Refining a minibinder against ribosomal protein bS6

Our target was the bacterial small ribosomal subunit protein bS6: MRTYETVVILHPDLIGDELTAQIDKLKGYLEGEQAEILNIDNWGSRKLAYLVRKQPRGTFVLYIYQAPAAAIAEFERRLRIEDSVLKFQTVQLEKGYQAPAEPVAEESEEETASPVAETETAEGEATA

We started from this 74-residue minibinder: SEEERRTLAEARRIARAFRRHIEFFRNLMSPKDFKEAERLVEEFEKNENDVEIAKRLVEFMGREVRVDKFMFNQ

In silico complex, binder last:
């Protein structure tokens, strides 16, 4: 298994609950392929340098996960047929990714009481 | 200080991801946004314990729907 990071550009009309549902849907694709999700970052909607599938903007969402190589091909196959996905790119992380927040040990940003700084692998997924 | 450490960790994740996909972002982000992102990342990397710089990086890279609210009123 290797660590990968996929940046996905989603249709800018997806907002609020629709955006969250789409992010979760793509997460489910990865989990269905035996991937372990390490982090998901929503970088928000941004202007694009050029039109992508006729859109002048897109929402940038980044997935970091560990998966077998076969999972990448299937994930990208699904991304290609998703109407809401404007563009994507996957890279392999050669150095690996710091272990995700240790949700059992110290990573409890959802609880807000856990010291996130202990591992610095705490992500913003629980910032709300 | 917990909030500060969380912000520093978020900024580090953002900076690392930006570097890993720098060609992708350079190609797809507007030149203005890319240059500003690059500057903020460089500034953060000079002092990864600076909470003010980290906050600016986190807010600019827009993990937020907030960017949607006031910046997309075109």
């Amino acid at each position: 298994m290797r660590t990968y990071e996929t940046v996905v550009i989603l249709h800018p009309d997806l907002i609020g609950d629709e955006l969250t549902a789409q992010i979760d849907k793509l997460k489910g694709y990865l989990e269905g392929e035996q991937a372990e999700i390490l982090n998901i970052d929503n970088w928000g909607s941004r202007k694009l340098a050029y039109l992508v599938r006729k859109q002048p903007r897109g929402t940038f969402v980044l997935y970091i996960y560990q998966a077998p190589a076969a999972a990448i091909a299937e994930f990208e196959r699904r991304l290609r047929i998703e109407d809401s996905v404007l563009k994507f790119q996957t890279v392999q992380l050669e150095k690996g990714y710091q272990a995700p927040a240790e949700p059992v040990a110290e990573e409890s940003e959802e609880e807000t009481a856990s010291p996130v700084a202990e591992t610095e692998t705490a992500e913003g997924e629980a910032t709300a | 200080s917990e909030e500060e450490r969380r912000t520093l960790a978020e900024a580090r994740r953002i900076a690392r991801a930006f570097r890993r996909h720098i060609e992708f972002f350079r190609n797809l982000m507007s030149p203005k946004d890319f240059k500003e992102a690059e500057r903020l990342v460089e500034e953060f990397e000079k002092n990864e314990n600076d909470v003010e710089i980290a906050k600016r990086l986190v807010e600019f890279m827009g993990r937020e729907v907030r960017v949607d609210k006031f910046m997309f009123n075109q």

Every structure and binding effect here came from computation, not from measurement.

The first trial changed the binder with E2->A, and the predicted verdict was neutral for binding. Early in helix 1, neither glutamate nor alanine kept in touch with the target, although the pose shifted. The starting design remained the running best.

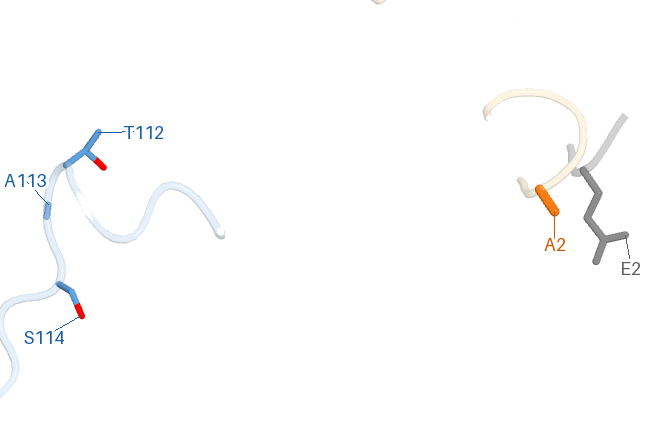
E2->A, with the old side chain in gray, the new one in orange, and target residues T112, A113 and S114 in blue. Throughout, dashed lines are the polar contacts of just the one model drawn; the discussion ignores those that don't recur across predictions.

Next came R6->N with F25->Y. All told, this variant was predicted to bind more weakly, so it was dropped. In binder helix 1, R6 had no lasting contact, while F25 nestled against the target's V7, W43 and F60. A hydroxyl may be unwelcome in that greasy patch, but the variant had no reliable pose, and neither change was tested alone.

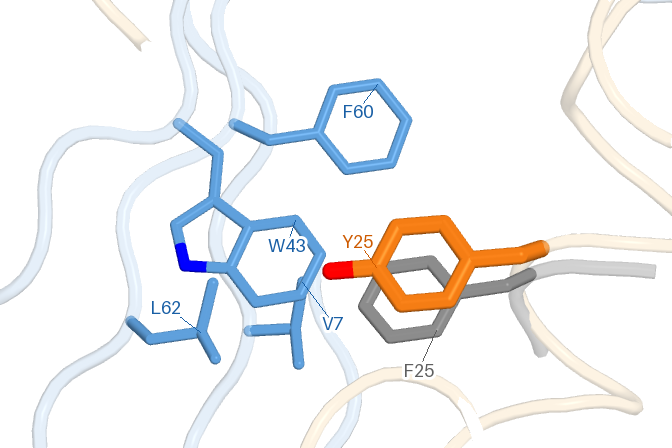
F25->Y among target residues V7, W43, F60 and L62.

The third trial paired R5->H with E64->L. Seemingly, the modelled affinity was lower than the running best's, and neither change was kept. The variant could not be placed with confidence. Neither original residue, in helices 1 and 3 respectively, had steadily touched the target, so the contacts don't explain the loss.

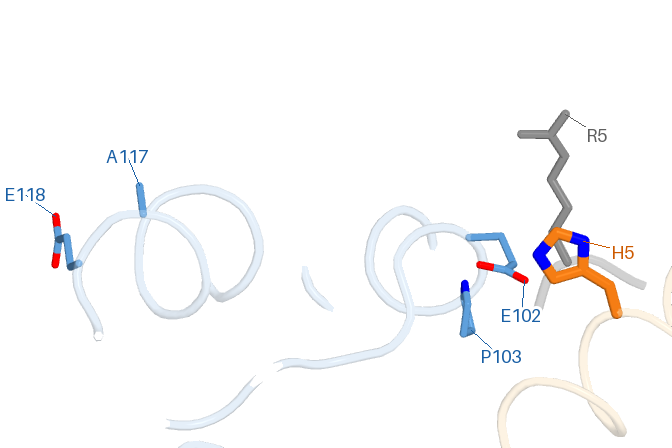
R5->H with target residues E102, P103, A117 and E118.

After D33->K and E64->Y, the binder was predicted to hold far more loosely, and the pair was discarded. Binder D33, in helix 2, had grazed the target's R46, while E64 had no regular partner. Lysine might repel that arginine, but with two changes and no trustworthy pose, that remained a guess.

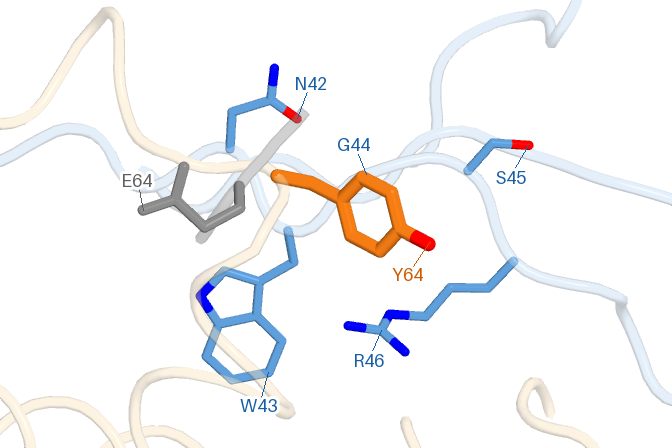
E64->Y beside the target stretch from N42 to R46.

For I14->L with F60->M, we expected from the computation weaker binding than the running best's, so both were left behind. The binder's I14, in helix 1, had leaned on target W43, and its F60, in helix 3, had hydrogen-bonded through its backbone to target R46. No dependable pose emerged. Both changes preserved hydrophobicity, so shape may have mattered at either site.

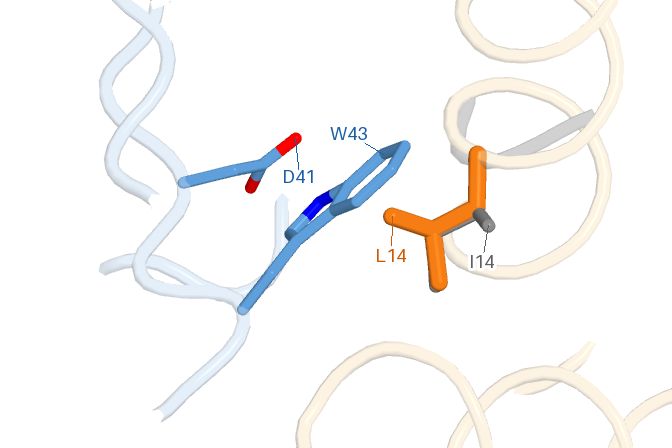
I14->L near target D41 and W43, with the variant laid onto the earlier design's pose.

The prediction for K32->E with D68->E placed it above the running best, and both changes were carried forward. Binder position 32, in helix 2, had no steady contact before or after. The pose shifted, and position 68, in helix 3, lost its faint touch on target I15 and S45. These contacts offered no explanation for the gain.

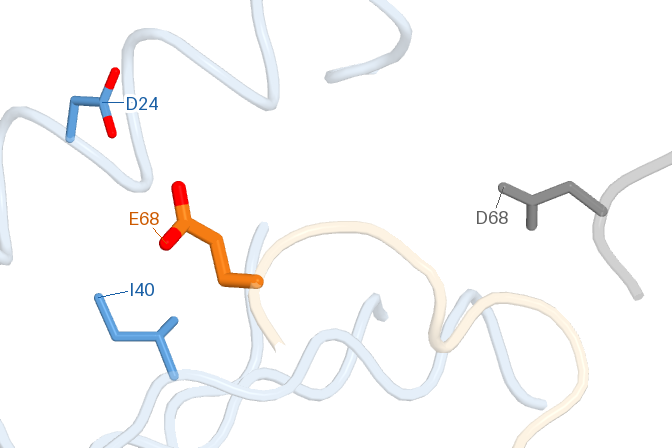
D68->E with target D24 and I40, the old binder laid onto the new pose.

The seventh trial was R20->K alone, and its computed verdict was destabilizing for binding. In binder helix 1, arginine had formed a salt bridge with target E5 and rested on target L93. Lysine kept only the L93 contact. The binder shifted, and its R16 took over E5 and reached target Y97, apparently without making up the difference. Arginine's reach and forked tip probably mattered beyond its charge, and R20 stayed.

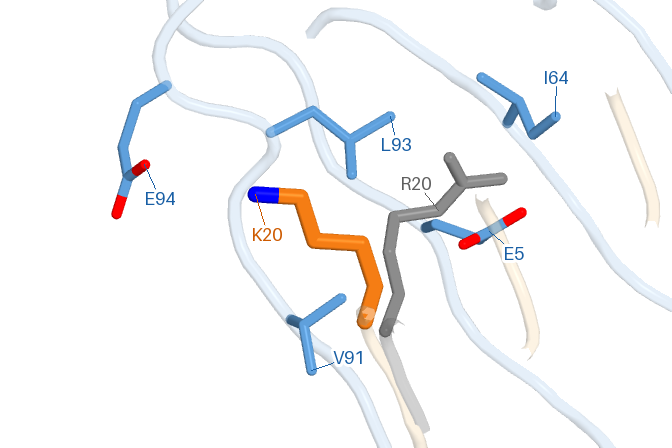
R20->K with target residues E5, V91 and L93.

Then came L28->Y, which, all told, was modelled as binding more strongly. Leucine, at the end of binder helix 1, had lain against target I9, Y50 and K87, with a hydrogen bond between its backbone and that of target A49. Tyrosine kept all of this in a shifted pose and also reached target V52. Its larger ring plausibly filled the site better, and it joined the running best.

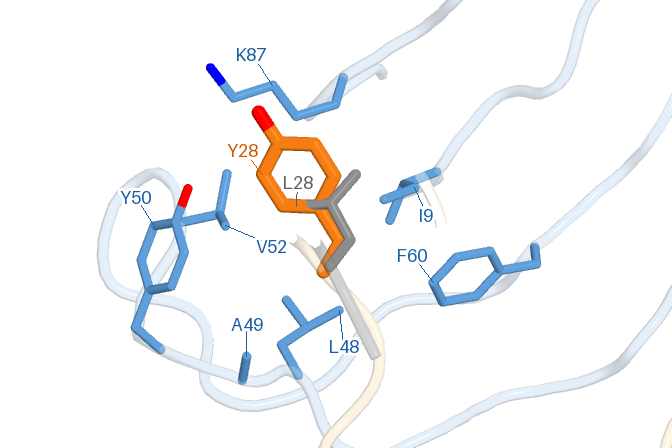
L28->Y among target residues I9, A49, Y50, V52 and K87.

With R6->E and E64->S, the predicted affinity seemed about the same, and the running best stood. Binder position 6 still had no stable contact, while position 64 traded a glancing touch on target N42 for one on W43. Presumably neither was contributing much.

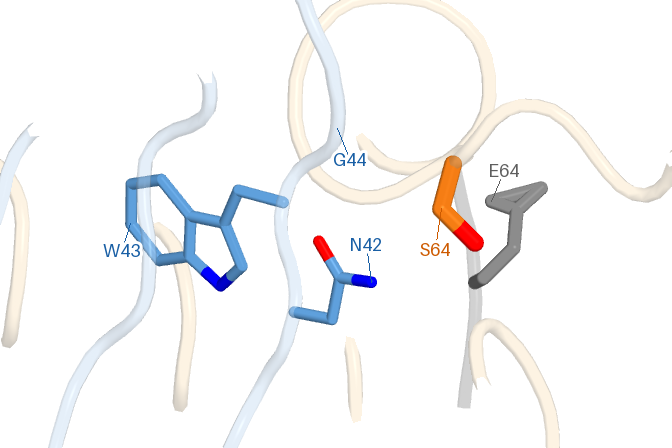
E64->S near target N42, W43 and G44, the old binder laid onto the new pose.

After S1->G and Y28->L, the binder likely bound more loosely, by the prediction, and neither change was adopted. Its first residue engaged nothing in either form. Leucine gave up target V52, and as the pose moved, binder F24 and M29 both came off target F60. That fitted the earlier advantage of tyrosine.

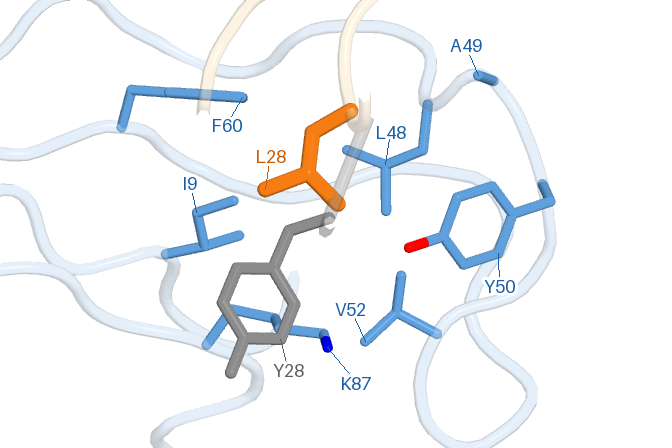
Y28->L with target residues I9, Y50, V52, F60 and K87.

For E32->D with M71->W, expected binding was on par with the running best's, so nothing was carried forward. Shortening binder residue 32 removed only a slight brush with target K47. At binder position 71, in helix 3, tryptophan found no more of a partner than methionine had, so its bulk seemed to go unused.

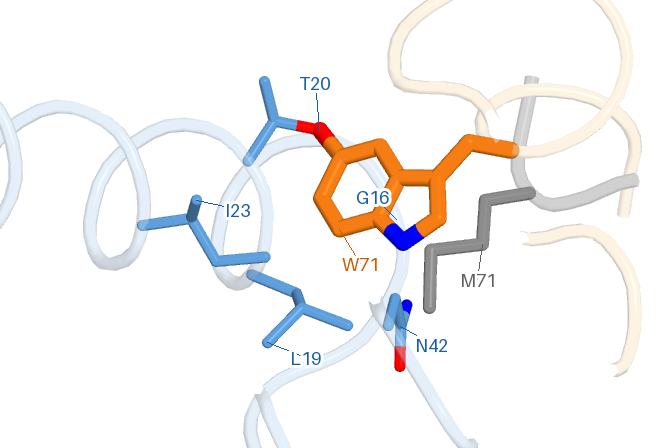
M71->W with target residues G16, L19, T20, I23 and N42.

Computation placed M29->F with S30->N level with the running best. In the loop after binder helix 1, phenylalanine kept the contact with target F60 and added R46. Asparagine preserved serine's packing and backbone hydrogen bond with target K47, a bond that needs no particular side chain. The pose shifted, and binder D33 gained a salt bridge to target R46. The extra contacts brought no clear benefit, and the pair was set aside.

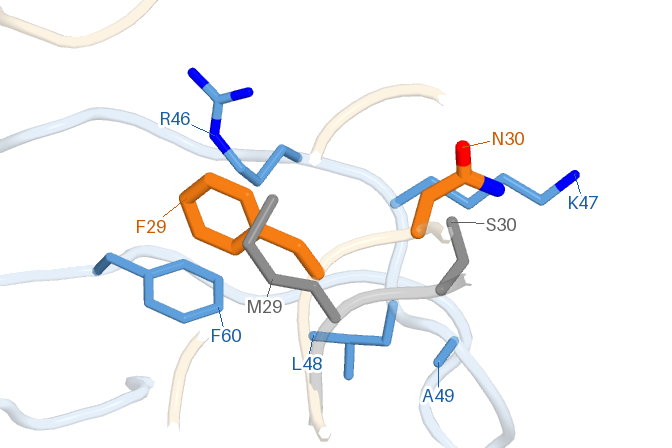
M29->F and S30->N beside target residues R46, K47 and F60.

The next changes were H21->V and F72->L, and the predicted verdict was strongly destabilizing for binding. In binder helix 1, H21 had hydrogen-bonded to target E5 and Q89 and pressed against E5, V7 and V91. Valine, whose side chain cannot hydrogen-bond, retained only V7. In the shifted pose, binder F25 lost target V7, though binder Y28 reached target F60 and the new L72 met target V104. The lost histidine was the likelier cause, and both changes were rejected.

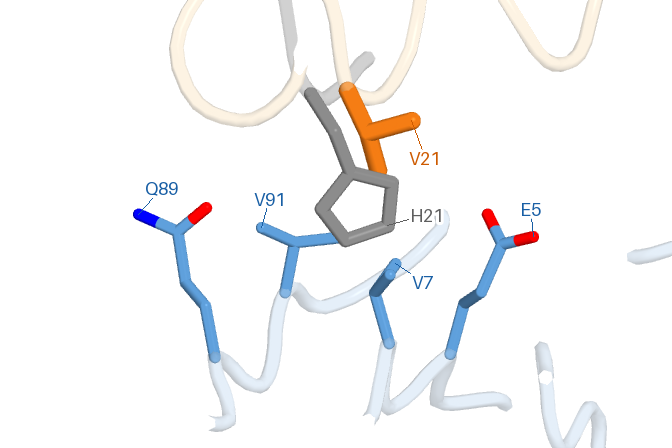
H21->V among target residues E5, V7, Q89 and V91.

All told, the variant with S1->G and G62->L was predicted to bind more strongly, and it became the running best. Binder position 1 remained unengaged. In helix 3, glycine had only skimmed target W43, whereas leucine settled against it. The pose shifted, bringing binder E64 onto target S45 and binder V65 onto W43. Meanwhile, binder F24 left target F60, and the binder's own F60 lost its backbone bond to target R46. Better coverage of the tryptophan probably outweighed those losses, though G62->L was never tested alone.

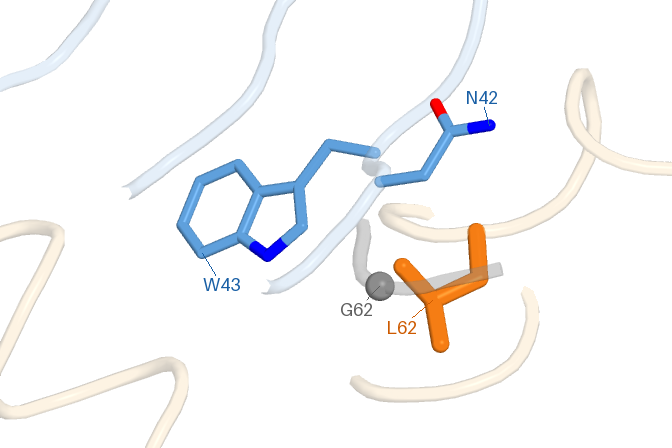
G62->L beside target residues N42 and W43.

For R20->K with L62->E, the computed affinity appeared far lower than the running best's, and both were dropped. Lysine again held target L93 but lost the salt bridge to E5. Glutamate left target W43 and only just reached R46 as the pose moved. Losing a charge pair and a hydrophobic contact together could explain so large a fall.

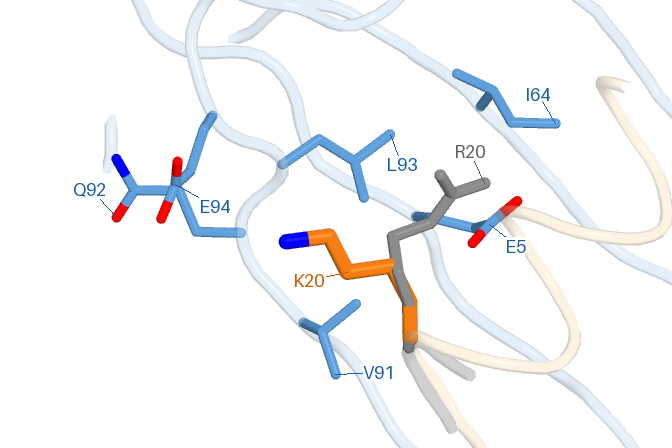
R20->K with target residues E5, I64, V91 and L93.

After F24->Q and V65->I, the binder was expected to hold far more loosely, so the running best stood. Binder F24, in helix 1, had spanned target V7, I9, K87, F88 and Q89, while V65, in helix 3, lay on target W43. There was no convincing pose to inspect, but replacing a well-surrounded ring with a polar amide was the natural suspect.

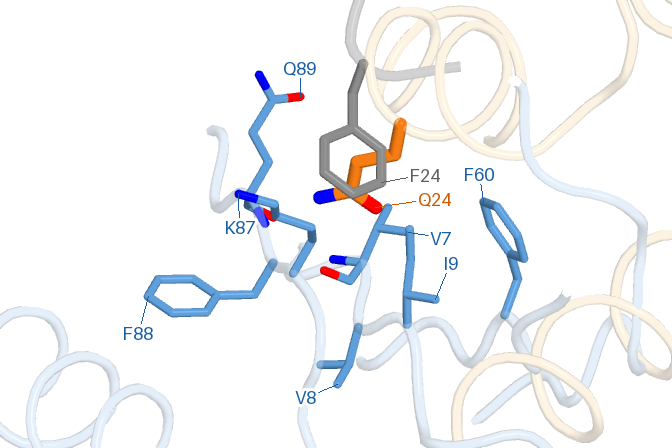
F24->Q among target V7, I9, K87, F88 and Q89, the variant laid onto the earlier design's pose.

For Y28->L with V65->I, expected binding was about equal to the running best's, and neither was retained. Isoleucine kept target W43 and added G44. Leucine matched the contacts of tyrosine, which in this running best no longer reached target V52. Tyrosine's advantage may have faded, or isoleucine may have offset its loss. The result also pointed toward F24->Q as the previous trial's problem.

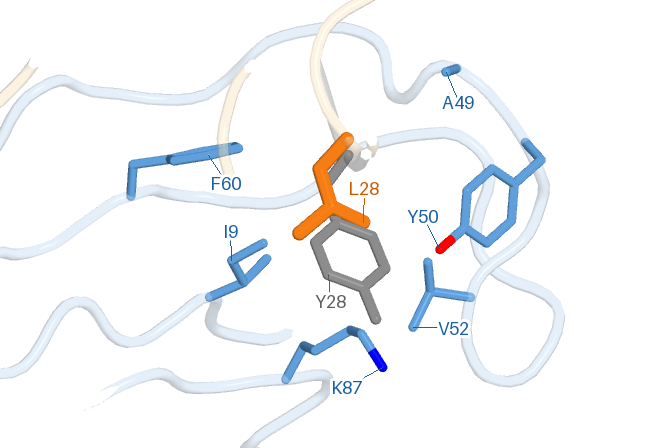
Y28->L among target residues I9, A49, Y50, V52 and K87.

The overall best carried S1->G, L28->Y, K32->E, G62->L and D68->E. It had a confidently modelled interface and was predicted to bind far better than the start. Its sequence was: GEEERRTLAEARRIARAFRRHIEFFRNYMSPEDFKEAERLVEEFEKNENDVEIAKRLVEFMLREVRVEKFMFNQ

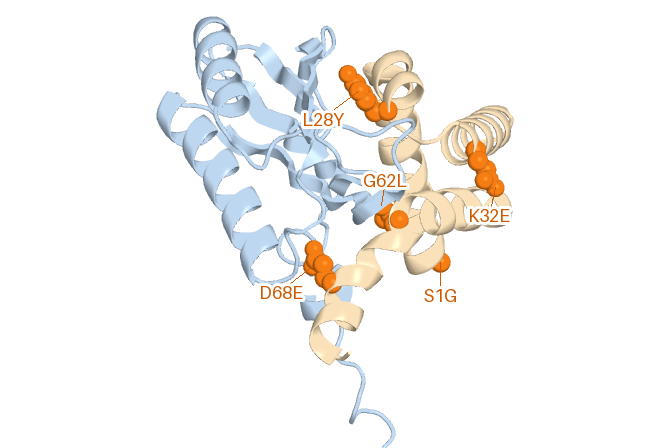
The final complex, with the target pale blue, the binder pale orange, and side chains that differ from the start as orange spheres.

So what did this target want? The predictions favored hydrophobic cover for its strands. In binder helix 1, that meant phenylalanines at 24 and 25 around target V7, and tyrosine at 28 against target I9, Y50 and K87, although leucine sufficed alongside V65->I. They also favored nonpolar side chains around target W43, supplied by binder I14, A17, F25, M61, L62 and V65.

Beside that packing, the favored design had arginine at 20 for target E5, histidine at 21 for target E5 and Q89, and backbone hydrogen bonds from positions 28, 30 and 61 to target A49, K47 and R46. The predictions argued against lysine at 20 and, from paired changes only, against valine at 21 or more polar side chains at 24, 25 and 62. Changes away from the interface were harder to anticipate, and extra contacts alone did not guarantee better predicted binding.